Student: A leucine sits midway along the strand that this minibinder pairs with in its target, a bacterial exonuclease domain-containing protein.

The target sequence is MARLFLDIETSGLDPIKHSILSLGIVVSFDGFENYHSFYEEIRYDELLITPEAIEINGIEFKSQKNRIPLEKASEDAFHFVKRYFSETDKPLAIGVNVGEFDLQFINKYMPKLAYILNRRSVNLNSLLYLLADLQSRDFTGLKQELSEKASSEVDQLNLGLKKHNALYDALFNLSLYSLIKENLKSNV

The starting binder is MIIFENMTPEERREGMENGGFVDADGTVSLKMPLSWFEDDPATREAKLRKRAEPEIAERFLAVLNR

Predicted starting complex, target first:
């Protein structure tokens, strides 16, 4: 069964004021054995941006030549998802707080992509909270341990990507989801 | 000071026209061309200091110089 992982990078935390800078989507049929990836950067003449967004996204801002219009990115993302899911499948996006953060921007600015996604999502923090409870472990400690393993797995793909790149973080979500599943199977 | 609690419409419009503002929760936003990230650091700093009030400019320079 295919799963969809998603991350965005933004110019700030407020979808009313701030903008999507880039979008990463990963569709996986079997962990890292069979997956497909999508990554596009969005062009703006001007935008509202926070100092925190610059600090986090500084590398993404250094070259603007590959950026495309927002409307085109929404349409390209729709067609990418459409390759793997019908319009009635409505896959849930999987990621860290993806419903509370990423989907708020996508629902506002990327209507074609929003149309093919489920309005609901899978929050990896909620799954980690449950896993920590089942293992009688501290949530913060478990999250840190599994996040370090997930980052290590993505780094081993040797894609030349860094943390806070939207594709890197979408691949990180795939890895973290798989690690959580592995741990949950051990508790059954 | 840049926190605009209880701002008049005129004060908010003036902040936006000057290329930046601070919300009541302390969030700073600057209206900024993405092309500035392709400039060398000295040129980008000069453009930033011209666009934004000194307090806003310094907050952005602190992160740009890291």
């Amino acid at each position: 069964m295919a799963r969809l992982f998603l991350d965005i990078e933004t110019s700030g935390l407020d979808p009313i004021k701030h903008s999507i800078l880039s979008l990463g989507i990963v569709v996986s049929f079997d962990g890292f054995e069979n997956y497909h990836s999508f990554y596009e950067e969005i062009r703006y003449d001007e935008l509202l941006i926070t100092p925190e967004a610059i600090e986090i996204n500084g590398i993404e801002f250094k070259s603007q030549k590959n950026r495309i219009p927002l409307e085109k990115a929404s349409e390209d993302a729709f067609h990418f998802v459409k390759r793997y899911f019908s319009e009635t499948d409505k896959p849930l996006a999987i990621g860290v707080n993806v419903g509370e953060f990423d989907l708020q921007f996508i629902n506002k600015y990327m209507p074609k992509l929003a149309y093919i996604l489920n309005r609901r999502s899978v929050n990896l923090n909620s799954l980690l909270y449950l896993l920590a409870d089942l293992q009688s472990r501290d949530f913060t400690g478990l999250k840190q341990e599994l996040s370090e393993k997930a980052s290590s797995e993505v780094d081993q793909l040797n894609l030349g990507l860094k943390k806070h790149n939207a594709l890197y973080d979408a691949l990180f979500n795939l890895s973290l989801y798989s690690l959580i599943k592995e741990n949950l199977k051990s508790n059954v | 000071m840049i926190i605009f609690e209880n701002m008049t419409p005129e004060e908010r419009r003036e902040g936006m026209e000057n290329g930046g503002f601070v919300d009541a929760d302390g969030t700073v936003s600057l209206k900024m061309p993405l092309s500035w990230f392709e400039d060398d650091p000295a040129t980008r700093e000069a453009k930033l200091r011209k666009r934004a009030e000194p307090e806003i400019a310094e907050r952005f320079l602190a992160v740009l110089n890291r």

How do they meet?

Tutor: All structures and binding effects here are inferred by computation, not observed. That leucine, target Leu48, touches binder Met16, Phe21 and Ser29. On either side, target Leu47 and Ile49 form backbone hydrogen bonds with the binder's second strand. The binder's second and fourth helices cover target Pro51, Ile54 and Phe61.

Student: What if the binder has glutamine in place of Leu30, tyrosine in place of Pro33 and leucine in place of Phe60?

Tutor: It is predicted to bind far worse, and no reliable pose emerges. Phe60 covers target Ile49, Thr50, Pro51 and Ile54, so shrinking it may cost packing, though either strand swap could contribute.

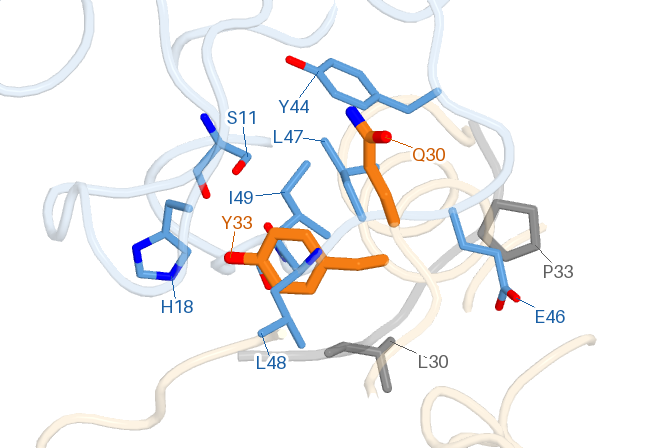
Binder Gln30 and Tyr33 (orange) replace leucine and proline (gray), overlaid on the earlier pose near target Glu46 and Ile49 (blue). Dashes in these pictures mark polar contacts in a single prediction; the text follows the consensus of the predictions, so the two can differ.

Student: And lysine in place of Pro33, glutamine in place of Leu34 and tryptophan in place of Phe60?

Tutor: This step is predicted to impair binding greatly, leaving the placement uncertain. Polar glutamine may poorly suit Leu34's niche against target Tyr44, Leu47 and Phe61.

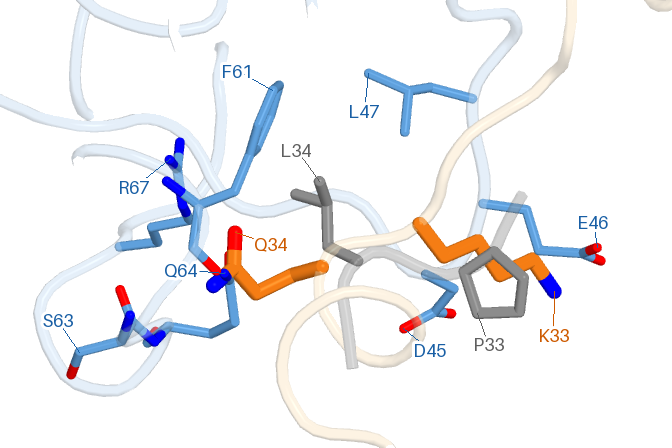
Binder swaps to Gln34 and Lys33, overlaid on the earlier pose near target Leu47 and Phe61.

Student: Leucine in place of Phe21, glutamine in place of Met32 and asparagine in place of Arg59?

Tutor: That is expected to be a much weaker binder, without a dependable pose. Phe21 touches target Lys17 and Leu48, and Met32 touches target Ile49, so nonpolar contact may suffer.

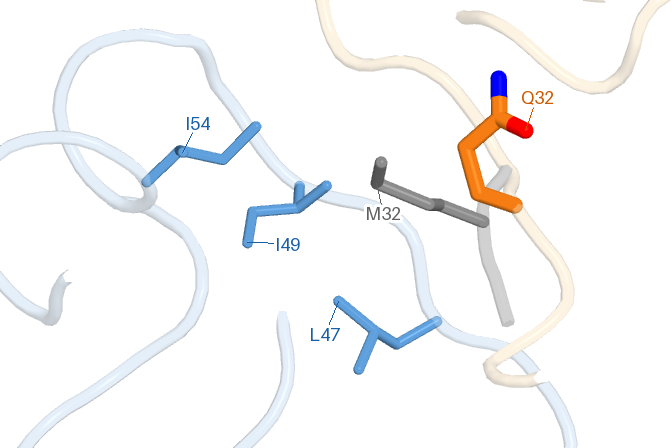
The binder swap to Gln32, beside target Leu47, Ile49 and Ile54.

Student: Phenylalanine in place of Leu30, isoleucine in place of Leu34 and glutamate in place of Lys50?

Tutor: Predicted binding is about unchanged, so the start remains the incumbent, our best so far. Ile34 gains a backbone hydrogen bond with target Asp45, perhaps offset by losses such as binder Glu38's bond to target Gln64.

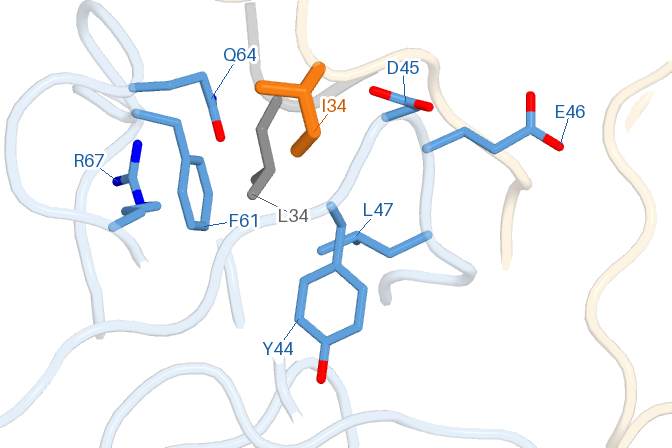
The binder swap to Ile34, beside target Asp45 and Phe61.

Student: Arginine in place of Asp23 and aspartate in place of Lys31?

Tutor: Predicted binding is far worse, with no trustworthy pose. Asp23 forms a salt bridge with target Lys17, and Lys31 lies against target Glu46. Both reversals would bring like charges together.

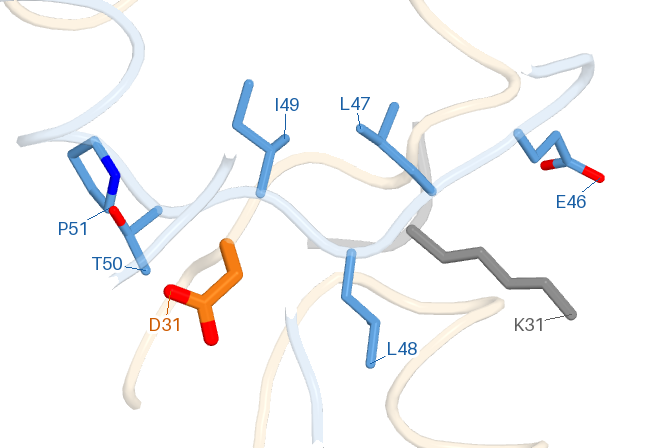
The binder swap to Asp31, overlaid on the earlier pose near target Glu46.

Student: Alanine in place of Leu30 and valine in place of Leu34?

Tutor: The pair is predicted to impair binding. Ala30 keeps the backbone bond to target Ile49 and Val34 adds one to target Asp45, but binder Glu38 leaves target Gln64. The smaller side chains may also pack less fully.

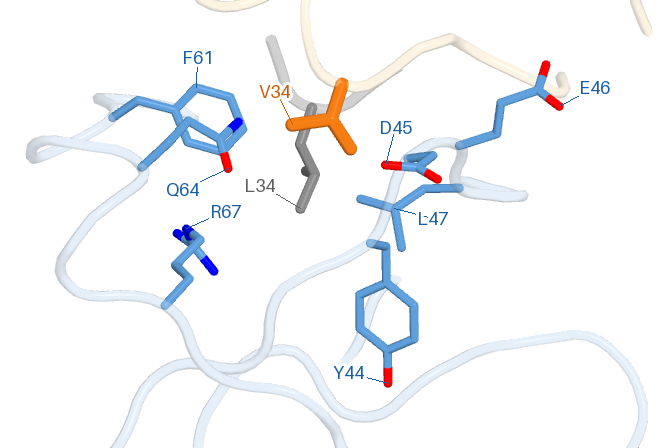
The binder swap to Val34, beside target Asp45 and Gln64.

Student: Arginine in place of Gly19 and phenylalanine in place of Leu30?

Tutor: This is expected to be a stronger binder and becomes the incumbent. The contacts offer little explanation: Arg19 has no lasting target partner, and Phe30 keeps the same backbone bond. Among other shifts, binder Glu17 reaches target Leu48. Replacing flexible glycine might steady the first helix.

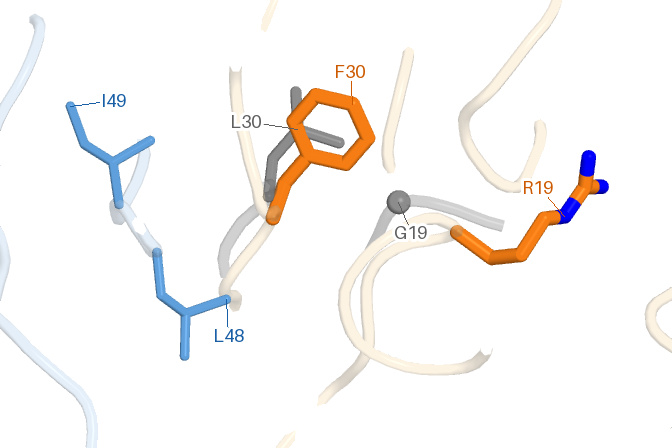
Binder swaps to Phe30 and Arg19, with target Leu48 and Ile49.

Student: From there, glutamine in place of Glu17, glutamate in place of Phe30 and lysine in place of Glu38?

Tutor: It is predicted to bind far worse and cannot be placed reliably. A charge at position 30, near nonpolar target Ile49, is one possible cause.

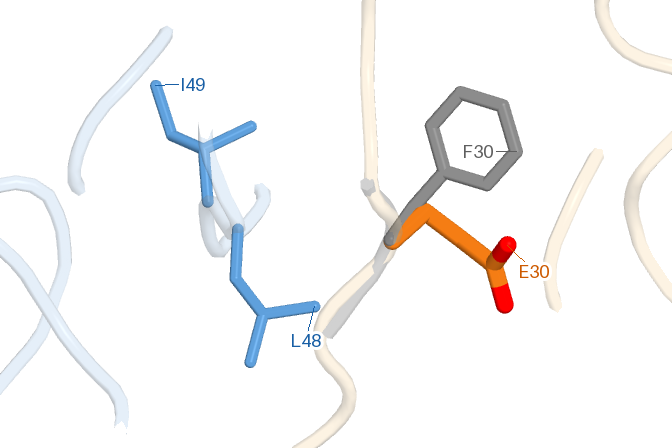
The binder swap to Glu30, beside target Leu48 and Ile49.

Student: Alanine in place of Phe21 and methionine in place of Phe37?

Tutor: A weaker binder is expected. Ala21 loses target Lys17 and Leu48, while Met37, in the second helix, keeps target Phe61 but loses Ile54. The rings apparently supply useful reach.

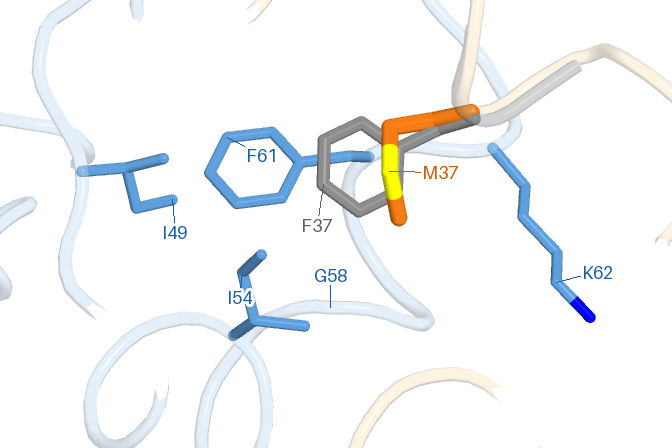
The binder swap to Met37, beside target Ile54 and Phe61.

Student: Leucine in place of Glu17 and tyrosine in place of Pro33?

Tutor: These are predicted to impair binding. Leu17 touches target Glu46 as well as Leu48, and Tyr33 meets target Ile54, whereas proline grazed Asp45 and Glu46. The pose changes, so these are not simply added contacts.

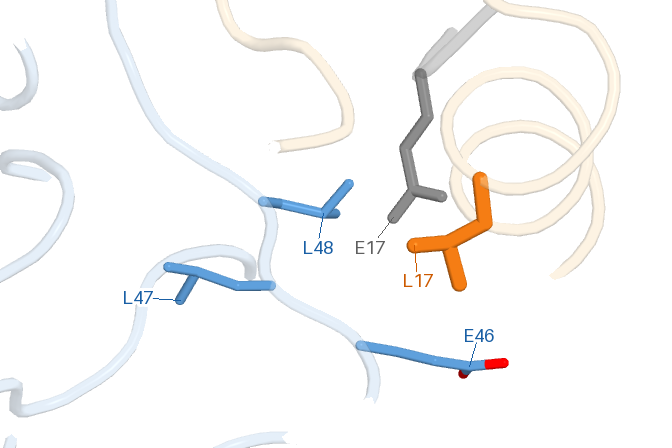
The binder swap to Leu17 near target Glu46 and Leu48, with the old binder overlaid on the new pose.

Student: Tryptophan in place of Phe21, threonine in place of Val28 and tyrosine in place of Met32?

Tutor: This variant is predicted to bind worse. Thr28 retains target Pro51 and Tyr32 adds target Ile49, but Trp21 loses its contacts, and binder Ser29's hydrogen bond moves from target His18 to Lys17. Position 21 may need a particular shape more than bulk.

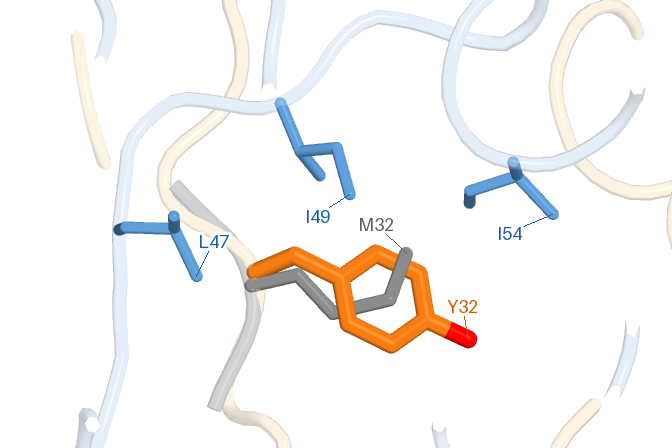
The binder swap to Tyr32, beside target Ile49 and Ile54.

Student: Aspartate in place of Glu14, isoleucine in place of Leu34 and lysine in place of Arg66?

Tutor: This step is predicted to improve binding, and all three swaps join the incumbent. Terminal Lys66 gains a salt bridge with target Glu55, Ile34 adds packing against target Asp45, and binder Phe4 reaches target Lys17. Position 14 still lacks steady contact. No single swap can take the credit.

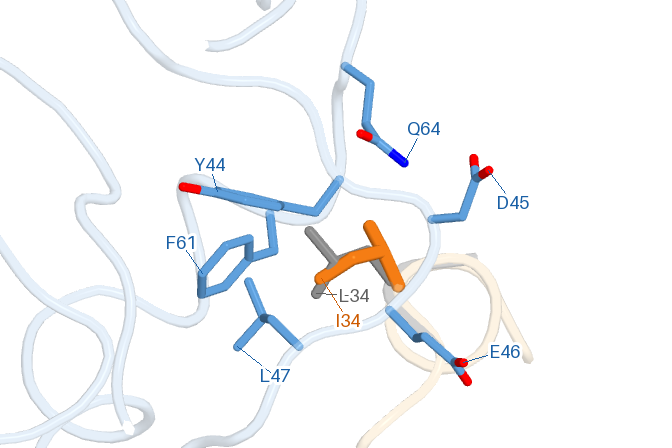
The binder swap to Ile34, beside target Tyr44, Asp45 and Phe61.

Student: Valine in place of Ser29 and serine in place of Leu64?

Tutor: A far weaker binder is expected, with its pose unresolved. Valine lacks serine's hydroxyl for bonding to target His18, and serine is probably a poor substitute for leucine against target Ile54.

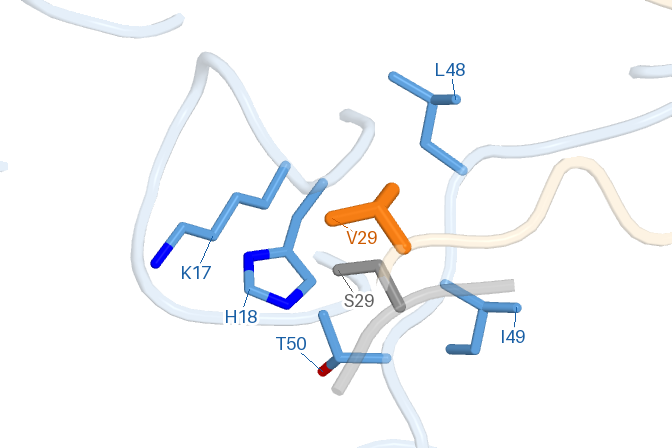
The binder swap to Val29, beside target His18 and Leu48.

Student: Phenylalanine in place of Lys31 and methionine in place of Phe60?

Tutor: They are predicted to impair binding severely. Position 31 trades target Glu46 for Leu47 and Leu48, while Met60 loses target Ile49 and Thr50. Both lost charge pairing and reduced coverage may matter.

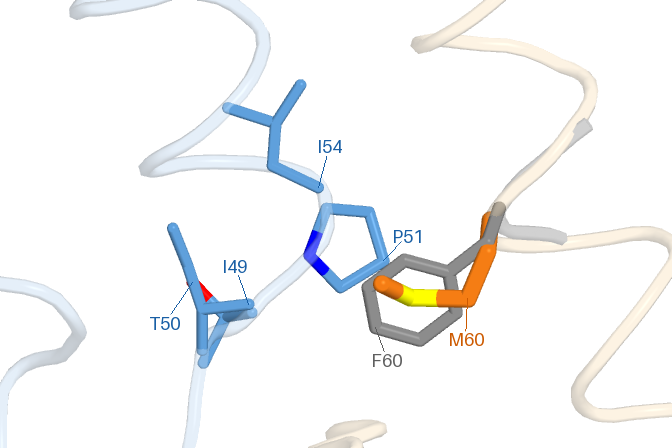
The binder swap to Met60, beside target Ile49, Pro51 and Ile54.

Student: Valine in place of Phe30, methionine in place of Lys31 and tryptophan in place of Ile34?

Tutor: That design is predicted to bind much worse, although the backbone bonds persist. Met31 offers target Glu46 no positive charge, and Trp34 leaves target Tyr44 while reaching Arg67, perhaps too bulky for the niche.

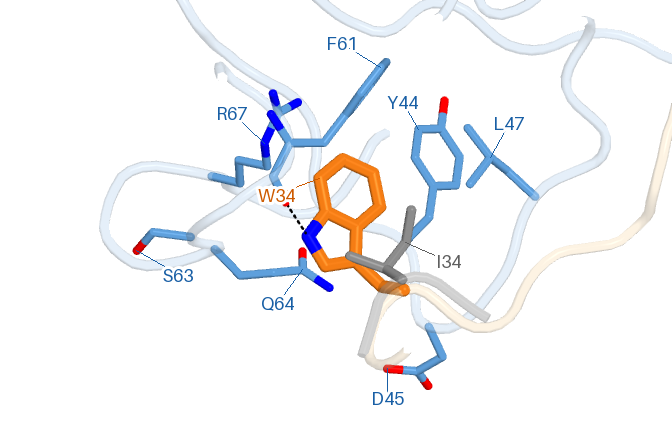
The binder swap to Trp34, beside target Tyr44, Phe61 and Arg67.

Student: Glycine in place of Arg19 and leucine in place of Ile34?

Tutor: These reversions are expected to give a much weaker binder. Leu34 loses packing against target Asp45 and binder Phe4 leaves target Lys17, though binder Arg51 gains a salt bridge with target Glu46. Position 19 has no steady contact either way, so any effect there is probably indirect.

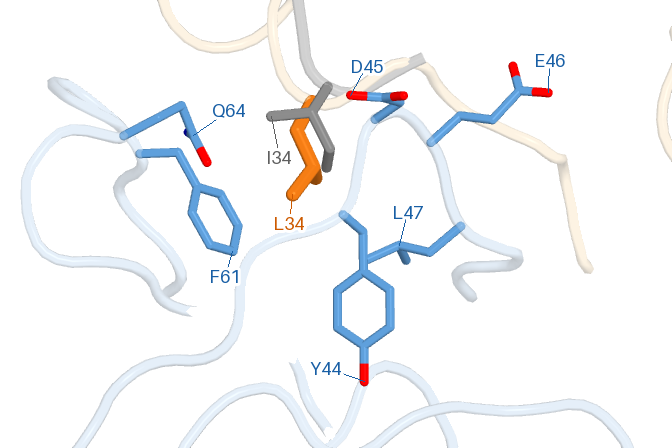
The binder swap to Leu34, beside target Asp45 and Phe61.

Student: Which design is best overall?

Tutor: The incumbent with Asp14, Arg19, Phe30, Ile34 and Lys66. It has a confidently modelled interface and is predicted to bind far better than the start.

Its sequence is MIIFENMTPEERRDGMENRGFVDADGTVSFKMPISWFEDDPATREAKLRKRAEPEIAERFLAVLNK

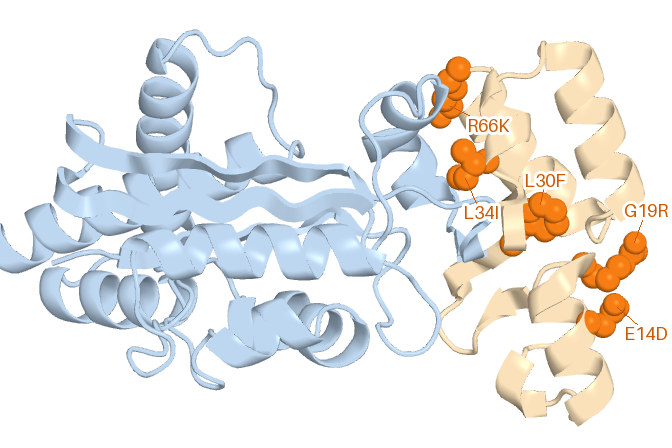
The final complex, with target pale blue, binder pale orange and changed side chains as orange spheres.

Student: What does this target want from a binder?

Tutor: The predictions favor backbone bonds from binder positions 30, 32 and 34 to target Ile49, Leu47 and Asp45, surrounded by fitted nonpolar side chains: Phe21 on target Leu48, Ile34 and Phe37 on target Phe61, and Phe60 and Leu64 on target Ile54. They also favor polar partners, with binder Asp23, Ser29, Lys31 and Lys66 facing target Lys17, His18, Glu46 and Glu55 respectively, and keeping binder Arg19 alongside Phe30.

Because the swaps come in groups, each preference is an inference. Still, the predictions argue against reversing those charges, making the nonpolar contacts polar, or resizing the binder's rings at 21 and 60.